The target is a RelE/StbE family mRNA interferase, the toxin of a type II toxin-antitoxin system from the Microgenomates group. The site is a helical surface between N10 and T36, together with the N-terminal residues M1 to F5.

Target sequence: MEIEFGSKFNRKLIKIYRKNRSVGYKIDRKINILTTNPDAGALRLHKLSGEKRGYWSISIESDLRIIFCFTKAGILLTDIGSHDEVY

The binder is an antibody Fv, starting from: VH: QVQLVQSGAEVKKPGESLKISCKGSGYTFTSYSIGWVRQKPGKGLEWVGIIDPRDSYTRYSPSFQGLVTFSADKSSSTAYLQWSSLQASDTAIYYCARDIGVLGVADDEVWGQGTTVTVSS VL: QSVLTQPPSASGTPGQRVTISCSGGSSKIRSYLVNWYQQLPATAPKLLIYNNDYRPSGVSDRFSGSKSGTSASLAISGLQSVDEADYFCAAFDFSKRRLLFGGGTKLTVL

Co-folded model of the target and the binder:
């Protein structure tokens, strides 16, 4: 499974990592779980609806999630942030 | 000043065990992962893996899985790389570095000076 | 097997701009997470570029990174004799959760 980082996701990831390294490590571990065991309950993987139809969400911590979609080769990480920032 | 200071050079024989150290100073040791990198004589760099000292979470490169063990001692701010049985092919310089192998977003990597390990009969 | 390919050597004269390429199998460089390292003789590597084209604090703006498709490049402008070193690219292999290094490029300043 390949992982592609969208430009918005990448910019936000760098800012998060610089502000709080511990959160950066959580993101790294959750991406690893997503690539190896996407059904893991800790991810809280769920499909989005409405304007975000075709996208999925995983939880990093309270009020922090990654938004992504599937591609032919794997997944594209499109956004990261709080509920209000990404929905 | 952030520093990683590694233990001194080692000369060993095949079959011997070895534990080398990487001591961090000038920062909160448990806030950063420590990665290990091997460089054989005249060769390039090979990532060995990482350890998070906070909870001892480890990730080994597939090439090194089962061949080495990482550990960390929070009270002494020291990470360790260990072999139970050295081979001649383990001859190399071993570096520790802060955050090497954690996504591609770390901007403040700090490298130790390296520990030369020589394994010969 | 996924391999990052760099030219084994590169050269230039003081003041020139030199580029060093890094190419992999079609999928690995697509991660957008290419780093570049400088290794001066008998020293530990030093991070020059992270996340494709970002420079850490303290790295000269003579160094720049770029990525296009499955290839990445390190450019050194205003070449100086102190730039003579080995240069390594690195990219994260998300499928195996490991960092891959290129074979390295020895830069000679003529």
């Amino acid at each position: 499974m390949e992982i592609e980082f969208g430009s918005k996701f990448n910019r936000k990831l760098i800012k998060i990592y610089r502000k709080n390294r511990s959160v950066g490590y959580k993101i790294d571990r959750k991406i690893n779980i997503l690539t190896t065991n996407p059904d893991a309950g800790a991810l809280r993987l769920h499909k989005l609806s409405g304007e975000k139809r075709g996208y999925w969400s995983i939880s990093i911590e309270s009020d922090l999630r990654i938004i992504f979609c599937f591609t032919k080769a794997g997944i594209l990480l499109t956004d990261i942030g709080s509920h209000d920032e990404v929905y | 000043q952030v520093q990683l200071v590694q233990s001194g050079a080692e000369v060993k024989k095949p079959g011997e065990s070895l534990k080398i150290s990487c001591k961090g100073s000038g920062y909160t040791f448990t806030s950063y992962s420590i990665g290990w990198v091997r460089q054989k004589p005249g060769k390039g760099l090979e990532w060995v893996g990482i350890i998070d000292p906070r909870d001892s979470y480890t990730r080994y490169s597939p090439s090194f899985q089962g061949l080495v063990t990482f550990s960390a001692d929070k009270s002494s701010s020291t990470a360790y790389l260990q072999w139970s049985s050295l081979q001649a092919s383990d001859t190399a310089i071993y570096y520790c570095a802060r955050d090497i192998g954690v996504l591609g977003v770390a901007d403040d990597e700090v490298w130790g000076q390296g520990t030369t390990v020589t394994v010969s009969s | 097997q996924s391999v990052l390919t760099q030219p084994p050597s590169a050269s230039g004269t003081p003041g020139q701009r030199v580029t060093i390429s890094c190419s992999g199998g079609s999928s690995k460089i697509r991660s957008y997470l290419v780093n570049w390292y400088q290794q001066l003789p008998a020293t530990a590597p030093k991070l020059l570029i992270y996340n494709n084209d970002y420079r850490p604090s303290g790295v000269s703006d003579r160094f720049s990174g770029s990525k296009s498709g499955t290839s990445a490049s390190l450019a050194i402008s205003g070449l100086q004799s102190v730039d003579e070193a080995d240069y390594f690219c690195a990219a994260f292999d998300f499928s195996k959760r490991r960092l891959l290094f290129g074979g390295g490029t020895k830069l000679t300043v003529l």

Heavy and light chain residues carry the prefixes H: and L:, target residues have none, and numbering is sequential along each chain. Each mutant is compared with the parent, the best design up to that point. All structures and binding effects are computed rather than measured, and could be mistaken.

Q: L:L33, in CDR-L1, rests against F5. Is L:L33N expected to be affinity-enhancing or affinity-reducing?

A: Expected to be enhancing, and this mutant becomes the parent. The asparagine hydrogen-bonds to N10, and L:S95 gains a bond to the M1 backbone. An amide probably suits this spot because it can pair with the target's own amide, which leucine cannot do.

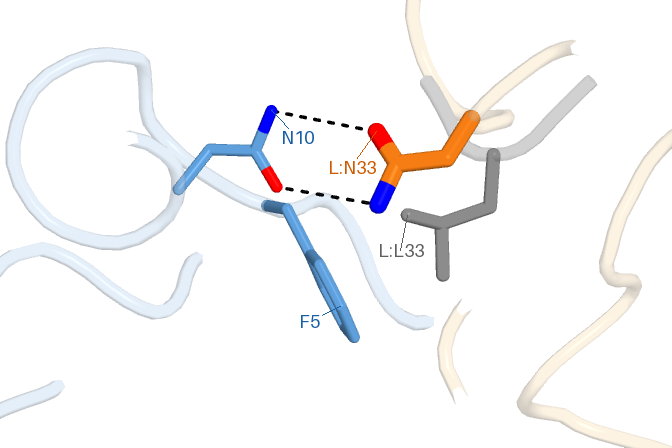
L:L33N beside F5 and N10, with the old side chain gray, the new one orange and target residues blue. Throughout, dashed lines are the polar contacts of just the one model drawn; a bond that most other predictions lack is treated as absent in the text.

Q: H:Y32 lies against R21 and hydrogen-bonds to it, H:V105 touches L13, I14 and Y17, and L:Y54 touches I14. So if I introduce H:Y32E + H:V105F + L:Y54R, does predicted binding go down?

A: Yes, it drops sharply, and the parent stays. The glutamate pairs with R21 and bonds to Y25, and the phenylalanine keeps the valine's partners, but the arginine finds no lasting contact. H:A106 loses Y17 and L:Y50 loses R18. The bulkier ring may crowd its neighbours, though the blame cannot be divided.

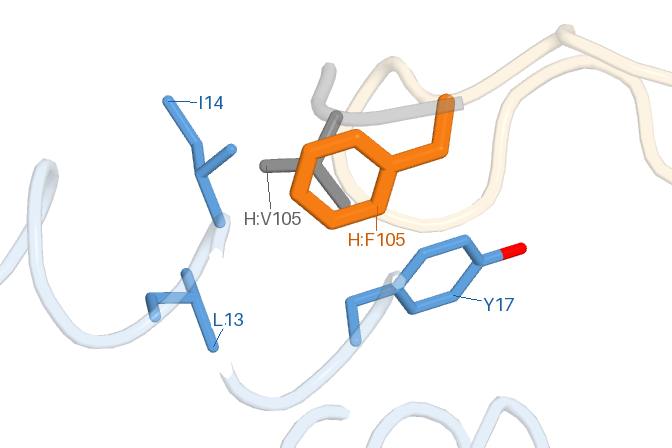
H:V105F with L13, I14 and Y17.

Q: H:Y57 lies along R29, H:A106 touches Y17, and L:N33 bonds to N10. Could you help me understand the effect of H:Y57S + H:A106S + L:N33I on how well the binder recognises the target?

A: Predicted recognition suffers badly, so the mutant is dropped. H:S106 bonds to R21, but H:S57 loses hold of the target and L:I33 trades the N10 bond for contact with F5. The salt bridges from H:D52 and H:D55 to R29 also vanish, suggesting that the tyrosine helps position that arginine.

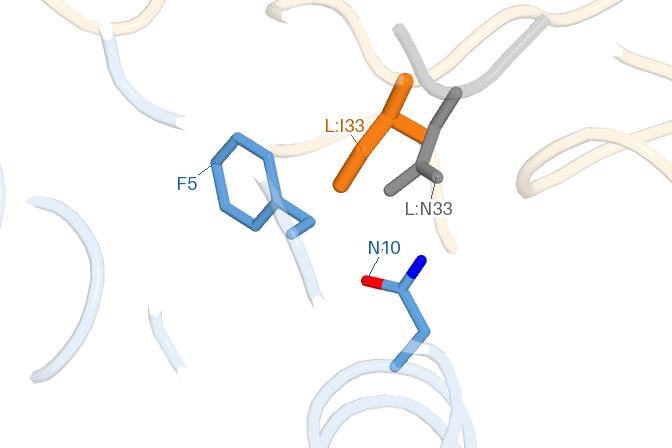
L:N33I with F5 and N10.

Q: In CDR-H3, H:D99 bonds to Y17 and Y25 and forms a salt bridge with R21, while H:L103 sits among F5, L13, I27 and D28. Framework residue L:Y50 bonds to R18. Is H:D99V + H:L103R + L:Y50Q expected to enhance or reduce affinity?

A: Expected to reduce it greatly, and the parent is kept. The arginine pairs with D28, but the valine has no stable partner, the glutamine only grazes I14, and the binder shifts position. One new salt bridge apparently cannot replace a polar network and a hydrophobic contact patch.

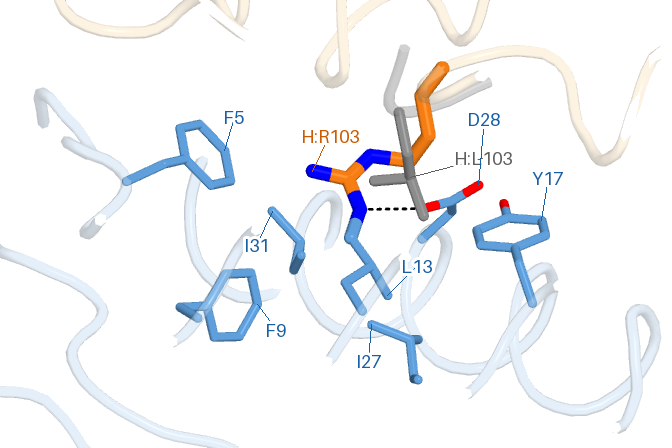
H:L103R with F5, F9, L13, Y17, I27, D28 and I31.

Q: H:S33 touches Y25 and bonds to it through the backbone, H:Y57 lies along R29, and H:L103 meets F5, L13, I27 and D28. If I introduce H:S33D + H:Y57R + H:L103F, does modelled binding go down?

A: Yes, steeply, and the mutant is set aside. No reliable binding arrangement emerges, so there are no contacts to interpret. Placing an arginine beside R29 and enlarging the leucine are both plausible causes.

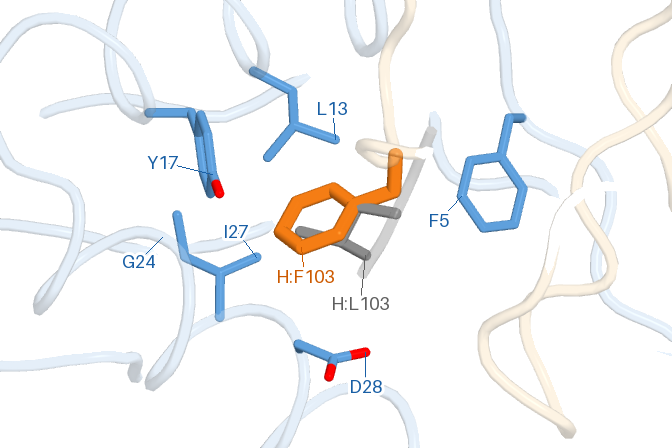
H:L103F with F5, L13, Y17, G24, I27 and D28.

Q: H:D99 links Y17, R21 and Y25, H:V105 covers L13, I14 and Y17, and L:N33 bonds to N10. How does H:D99L + H:V105A + L:N33Y affect recognition?

A: Recognition is predicted to suffer severely, so the parent stands. Neither the leucine nor the alanine keeps a dependable contact, the tyrosine just brushes N10, and the binder moves. Removing polar and hydrophobic anchors together probably leaves too little to hold it in place.

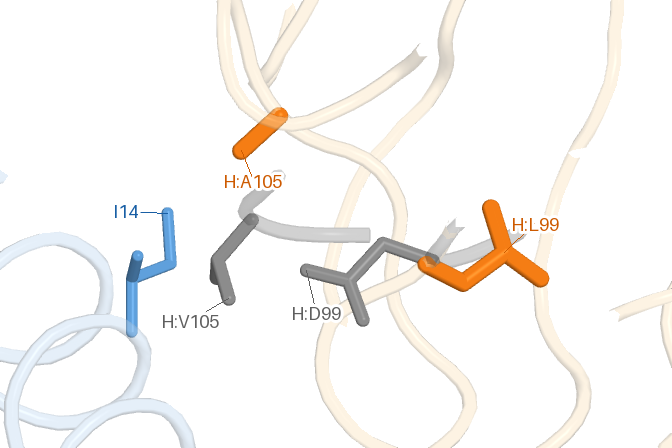
H:V105A and H:D99L near I14, with the parent overlaid on the mutant's pose.

Q: H:I100 has no lasting target contact, H:V102 touches Y25, and L:F94, in CDR-L3, meets I3 and F5. Is H:I100L + H:V102L + L:F94Y expected to be affinity-enhancing or affinity-reducing?

A: Expected to be enhancing, and all three mutations carry forward. H:L100 still has no partner, and H:L102 now touches D28. The tyrosine keeps I3 and F5, reaches I31 and N32, and hydrogen-bonds to D28. Adding a hydroxyl while retaining the ring is a likely benefit, although its effect is not isolated.

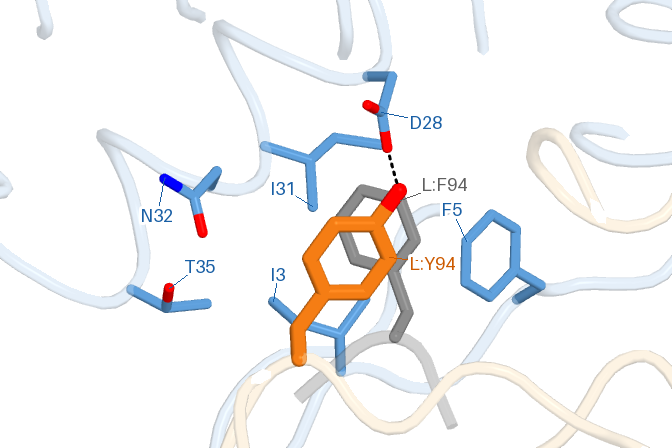
L:F94Y with I3, F5, D28, I31, N32 and T35.

Q: H:Y57 rests on R29 and H:A106 on Y17, while L:N33 now touches F5 as well as bonding to N10. So if I introduce H:Y57D + H:A106T + L:N33I, does predicted binding go down?

A: Yes, by a lot, and the parent is unchanged. Despite its opposite charge, the aspartate hardly reaches R29. The threonine keeps Y17 and bonds to R21, but H:D99 loses its bond to Y17 and the isoleucine retains only F5. Charge alone seems a poor substitute for a broad ring against R29.

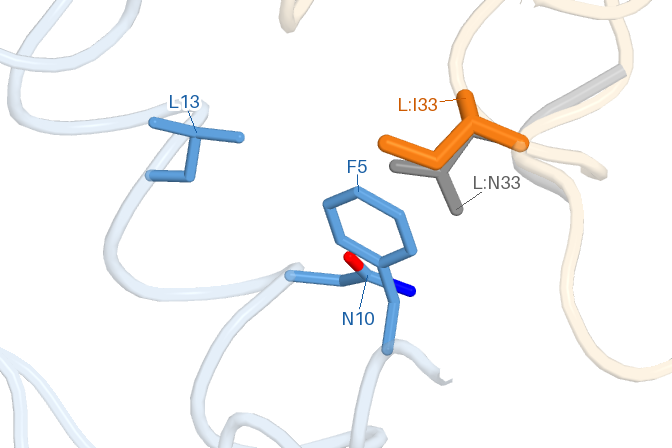
L:N33I with F5, N10 and L13.

Q: H:Y32 lies against R21, whereas H:E109 and L:R98 make no consistent target contact. I wonder what H:Y32W + H:E109T + L:R98G does to recognition?

A: Predicted recognition improves, making this the new parent. The tryptophan stays on R21, and the other two positions remain without partners. H:S33 adds a bond to Y25, and L:R97 one to N32. A larger aromatic face may suit the arginine, but indirect effects of the two CDR3 mutations could matter as much.

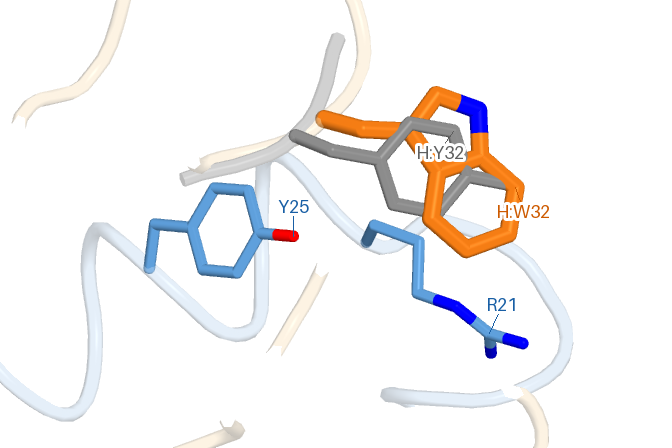
H:Y32W with R21 and Y25.

Q: H:D55 pairs with R29, H:L103 contacts F5, L13, I27 and D28, and L:N33 meets F5 and N10. Is H:D55G + H:L103S + L:N33L expected to enhance or reduce affinity?

A: Expected to reduce it considerably, so none is kept. The glycine gives up the R29 salt bridge, and H:D52 loses its own. The serine only skims the target, and the leucine touches F5 without bonding to N10. Weakening three separate parts of the interface probably explains the size of the loss.

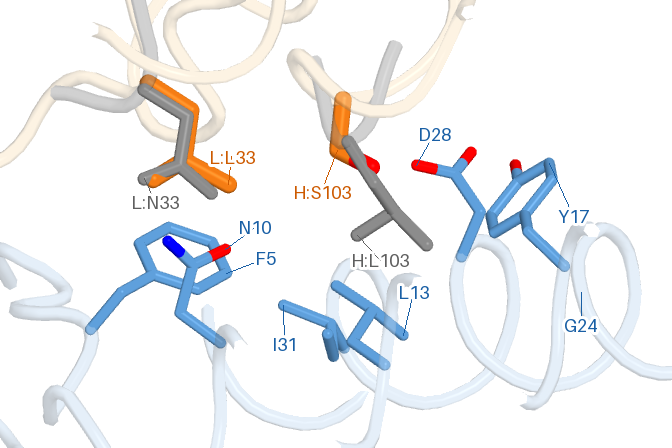
H:L103S and L:N33L with F5, N10, L13, Y17, G24, D28 and I31.

Q: H:R54 sits near the like-charged R29, L:N33 meets F5 and N10, and L:R97 bonds to N32 and T35. If I introduce H:R54K + L:N33H + L:R97Y, does modelled binding go down?

A: Yes, it drops, and the parent stays. The lysine bonds to S22, and the histidine preserves both the F5 contact and the N10 bond. The tyrosine, however, holds neither N32 nor T35, making the loss of L:R97 the most visible suspect.

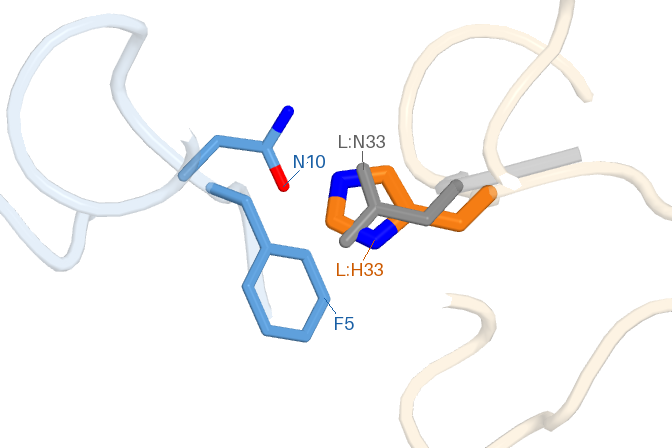
L:N33H with F5 and N10.

Q: H:D99 engages Y17, R21 and Y25, L:K28 forms a salt bridge with E2, and L:Y54 touches I14. Could you explain the effect of H:D99G + L:K28R + L:Y54R on recognition?

A: Recognition is predicted to suffer, and the mutant is not retained. The glycine manages only a backbone bond to Y25, although H:D108 picks up R21. L:R28 scarcely meets E2, and L:R54 keeps I14 but brings positive charge close to R18. Each change could contribute.

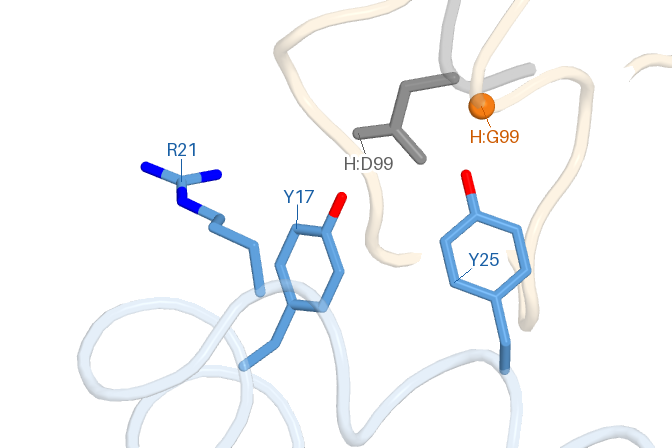
H:D99G with Y17, R21 and Y25.

Q: H:R54 is close to R29, L:N33 meets F5 and N10, and L:Y54 rests on I14. Is H:R54L + L:N33A + L:Y54V expected to be affinity-enhancing or affinity-reducing?

A: Expected to be reducing, so the parent remains. None of the new side chains keeps in touch with the target. Any relief of repulsion near R29 seems to be outweighed by the lost light chain contacts.

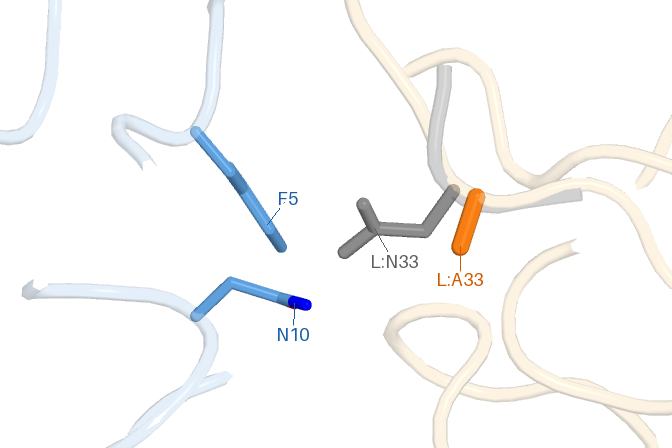
L:N33A with F5 and N10.

Q: H:D99 bonds to Y17 and Y25 and pairs with R21. So if I introduce H:D99F alone, does predicted binding go down?

A: Yes, it falls a long way, and the parent is kept. The phenylalanine finds no stable partner, the binder shifts, and H:W32 and H:S33 lose R21 and Y25 respectively. This single mutation points to the aspartate as an anchor whose charge and hydrogen bonds a ring cannot supply.

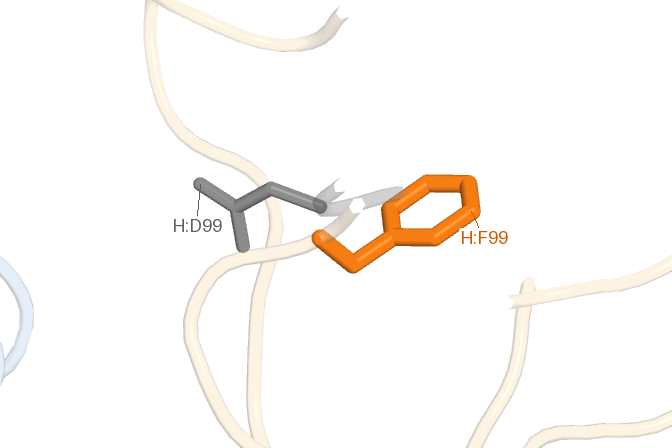
H:D99F, with the parent overlaid on the mutant's pose.

Q: H:S33 bonds to Y25, H:Y57 lies along R29, and H:D99 ties together Y17, R21 and Y25. How does H:S33T + H:Y57P + H:D99T affect recognition?

A: Predicted recognition suffers heavily, and the mutant is discarded. H:T33 only grazes R21 and Y25, H:P57 and H:T99 lack lasting contacts, and both R29 salt bridges go as the binder shifts. Valine, leucine, phenylalanine and threonine at H:99 all accompany such a shift, whereas glycine does not, so an ill-fitting side chain may add to the cost of losing the carboxylate.

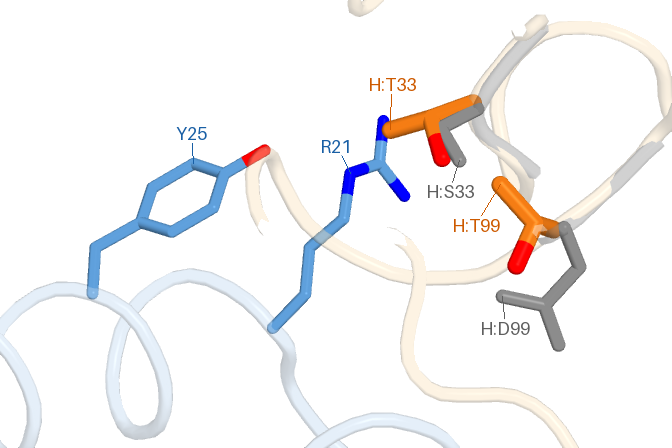
H:D99T and H:S33T near R21 and Y25, with the parent overlaid on the mutant's pose.

The best design overall carries H:Y32W + H:I100L + H:V102L + H:E109T + L:L33N + L:F94Y + L:R98G, and is predicted to bind far better than the starting antibody.

Its sequence is: VH: QVQLVQSGAEVKKPGESLKISCKGSGYTFTSWSIGWVRQKPGKGLEWVGIIDPRDSYTRYSPSFQGLVTFSADKSSSTAYLQWSSLQASDTAIYYCARDLGLLGVADDTVWGQGTTVTVSS VL: QSVLTQPPSASGTPGQRVTISCSGGSSKIRSYNVNWYQQLPATAPKLLIYNNDYRPSGVSDRFSGSKSGTSASLAISGLQSVDEADYFCAAFDYSKRGLLFGGGTKLTVL

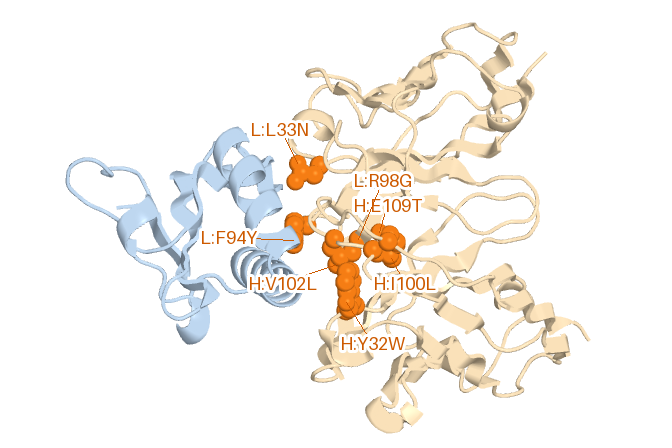
The whole final complex, with the target pale blue, the binder pale orange and side chains that differ from the start as orange spheres.

For this target, the predictions favor an aspartate at H:99 to link Y17, R21 and Y25, supported by an aromatic ring at H:32 and serine at H:33. They also favor asparagine over leucine at L:33, where it bonds to N10. The choices at H:99 and L:33 are the only ones backed by single mutations.

The combined mutants suggest keeping aliphatic side chains at H:103 and H:105 against the hydrophobic surface around L13, with alanine at H:106. R29 appears to suit the aspartates at H:52 and H:55 together with the ring of H:Y57. On the light chain, the favored design uses L:Y94 to combine packing with a bond to D28, L:R97 for N32 and T35, L:Y54 for I14, and L:K28 for E2. The predictions argue against replacing polar anchors with hydrophobic residues, shrinking side chains that pack well, adding positive charge beside R18 or R29, and giving up several established contacts for one new salt bridge.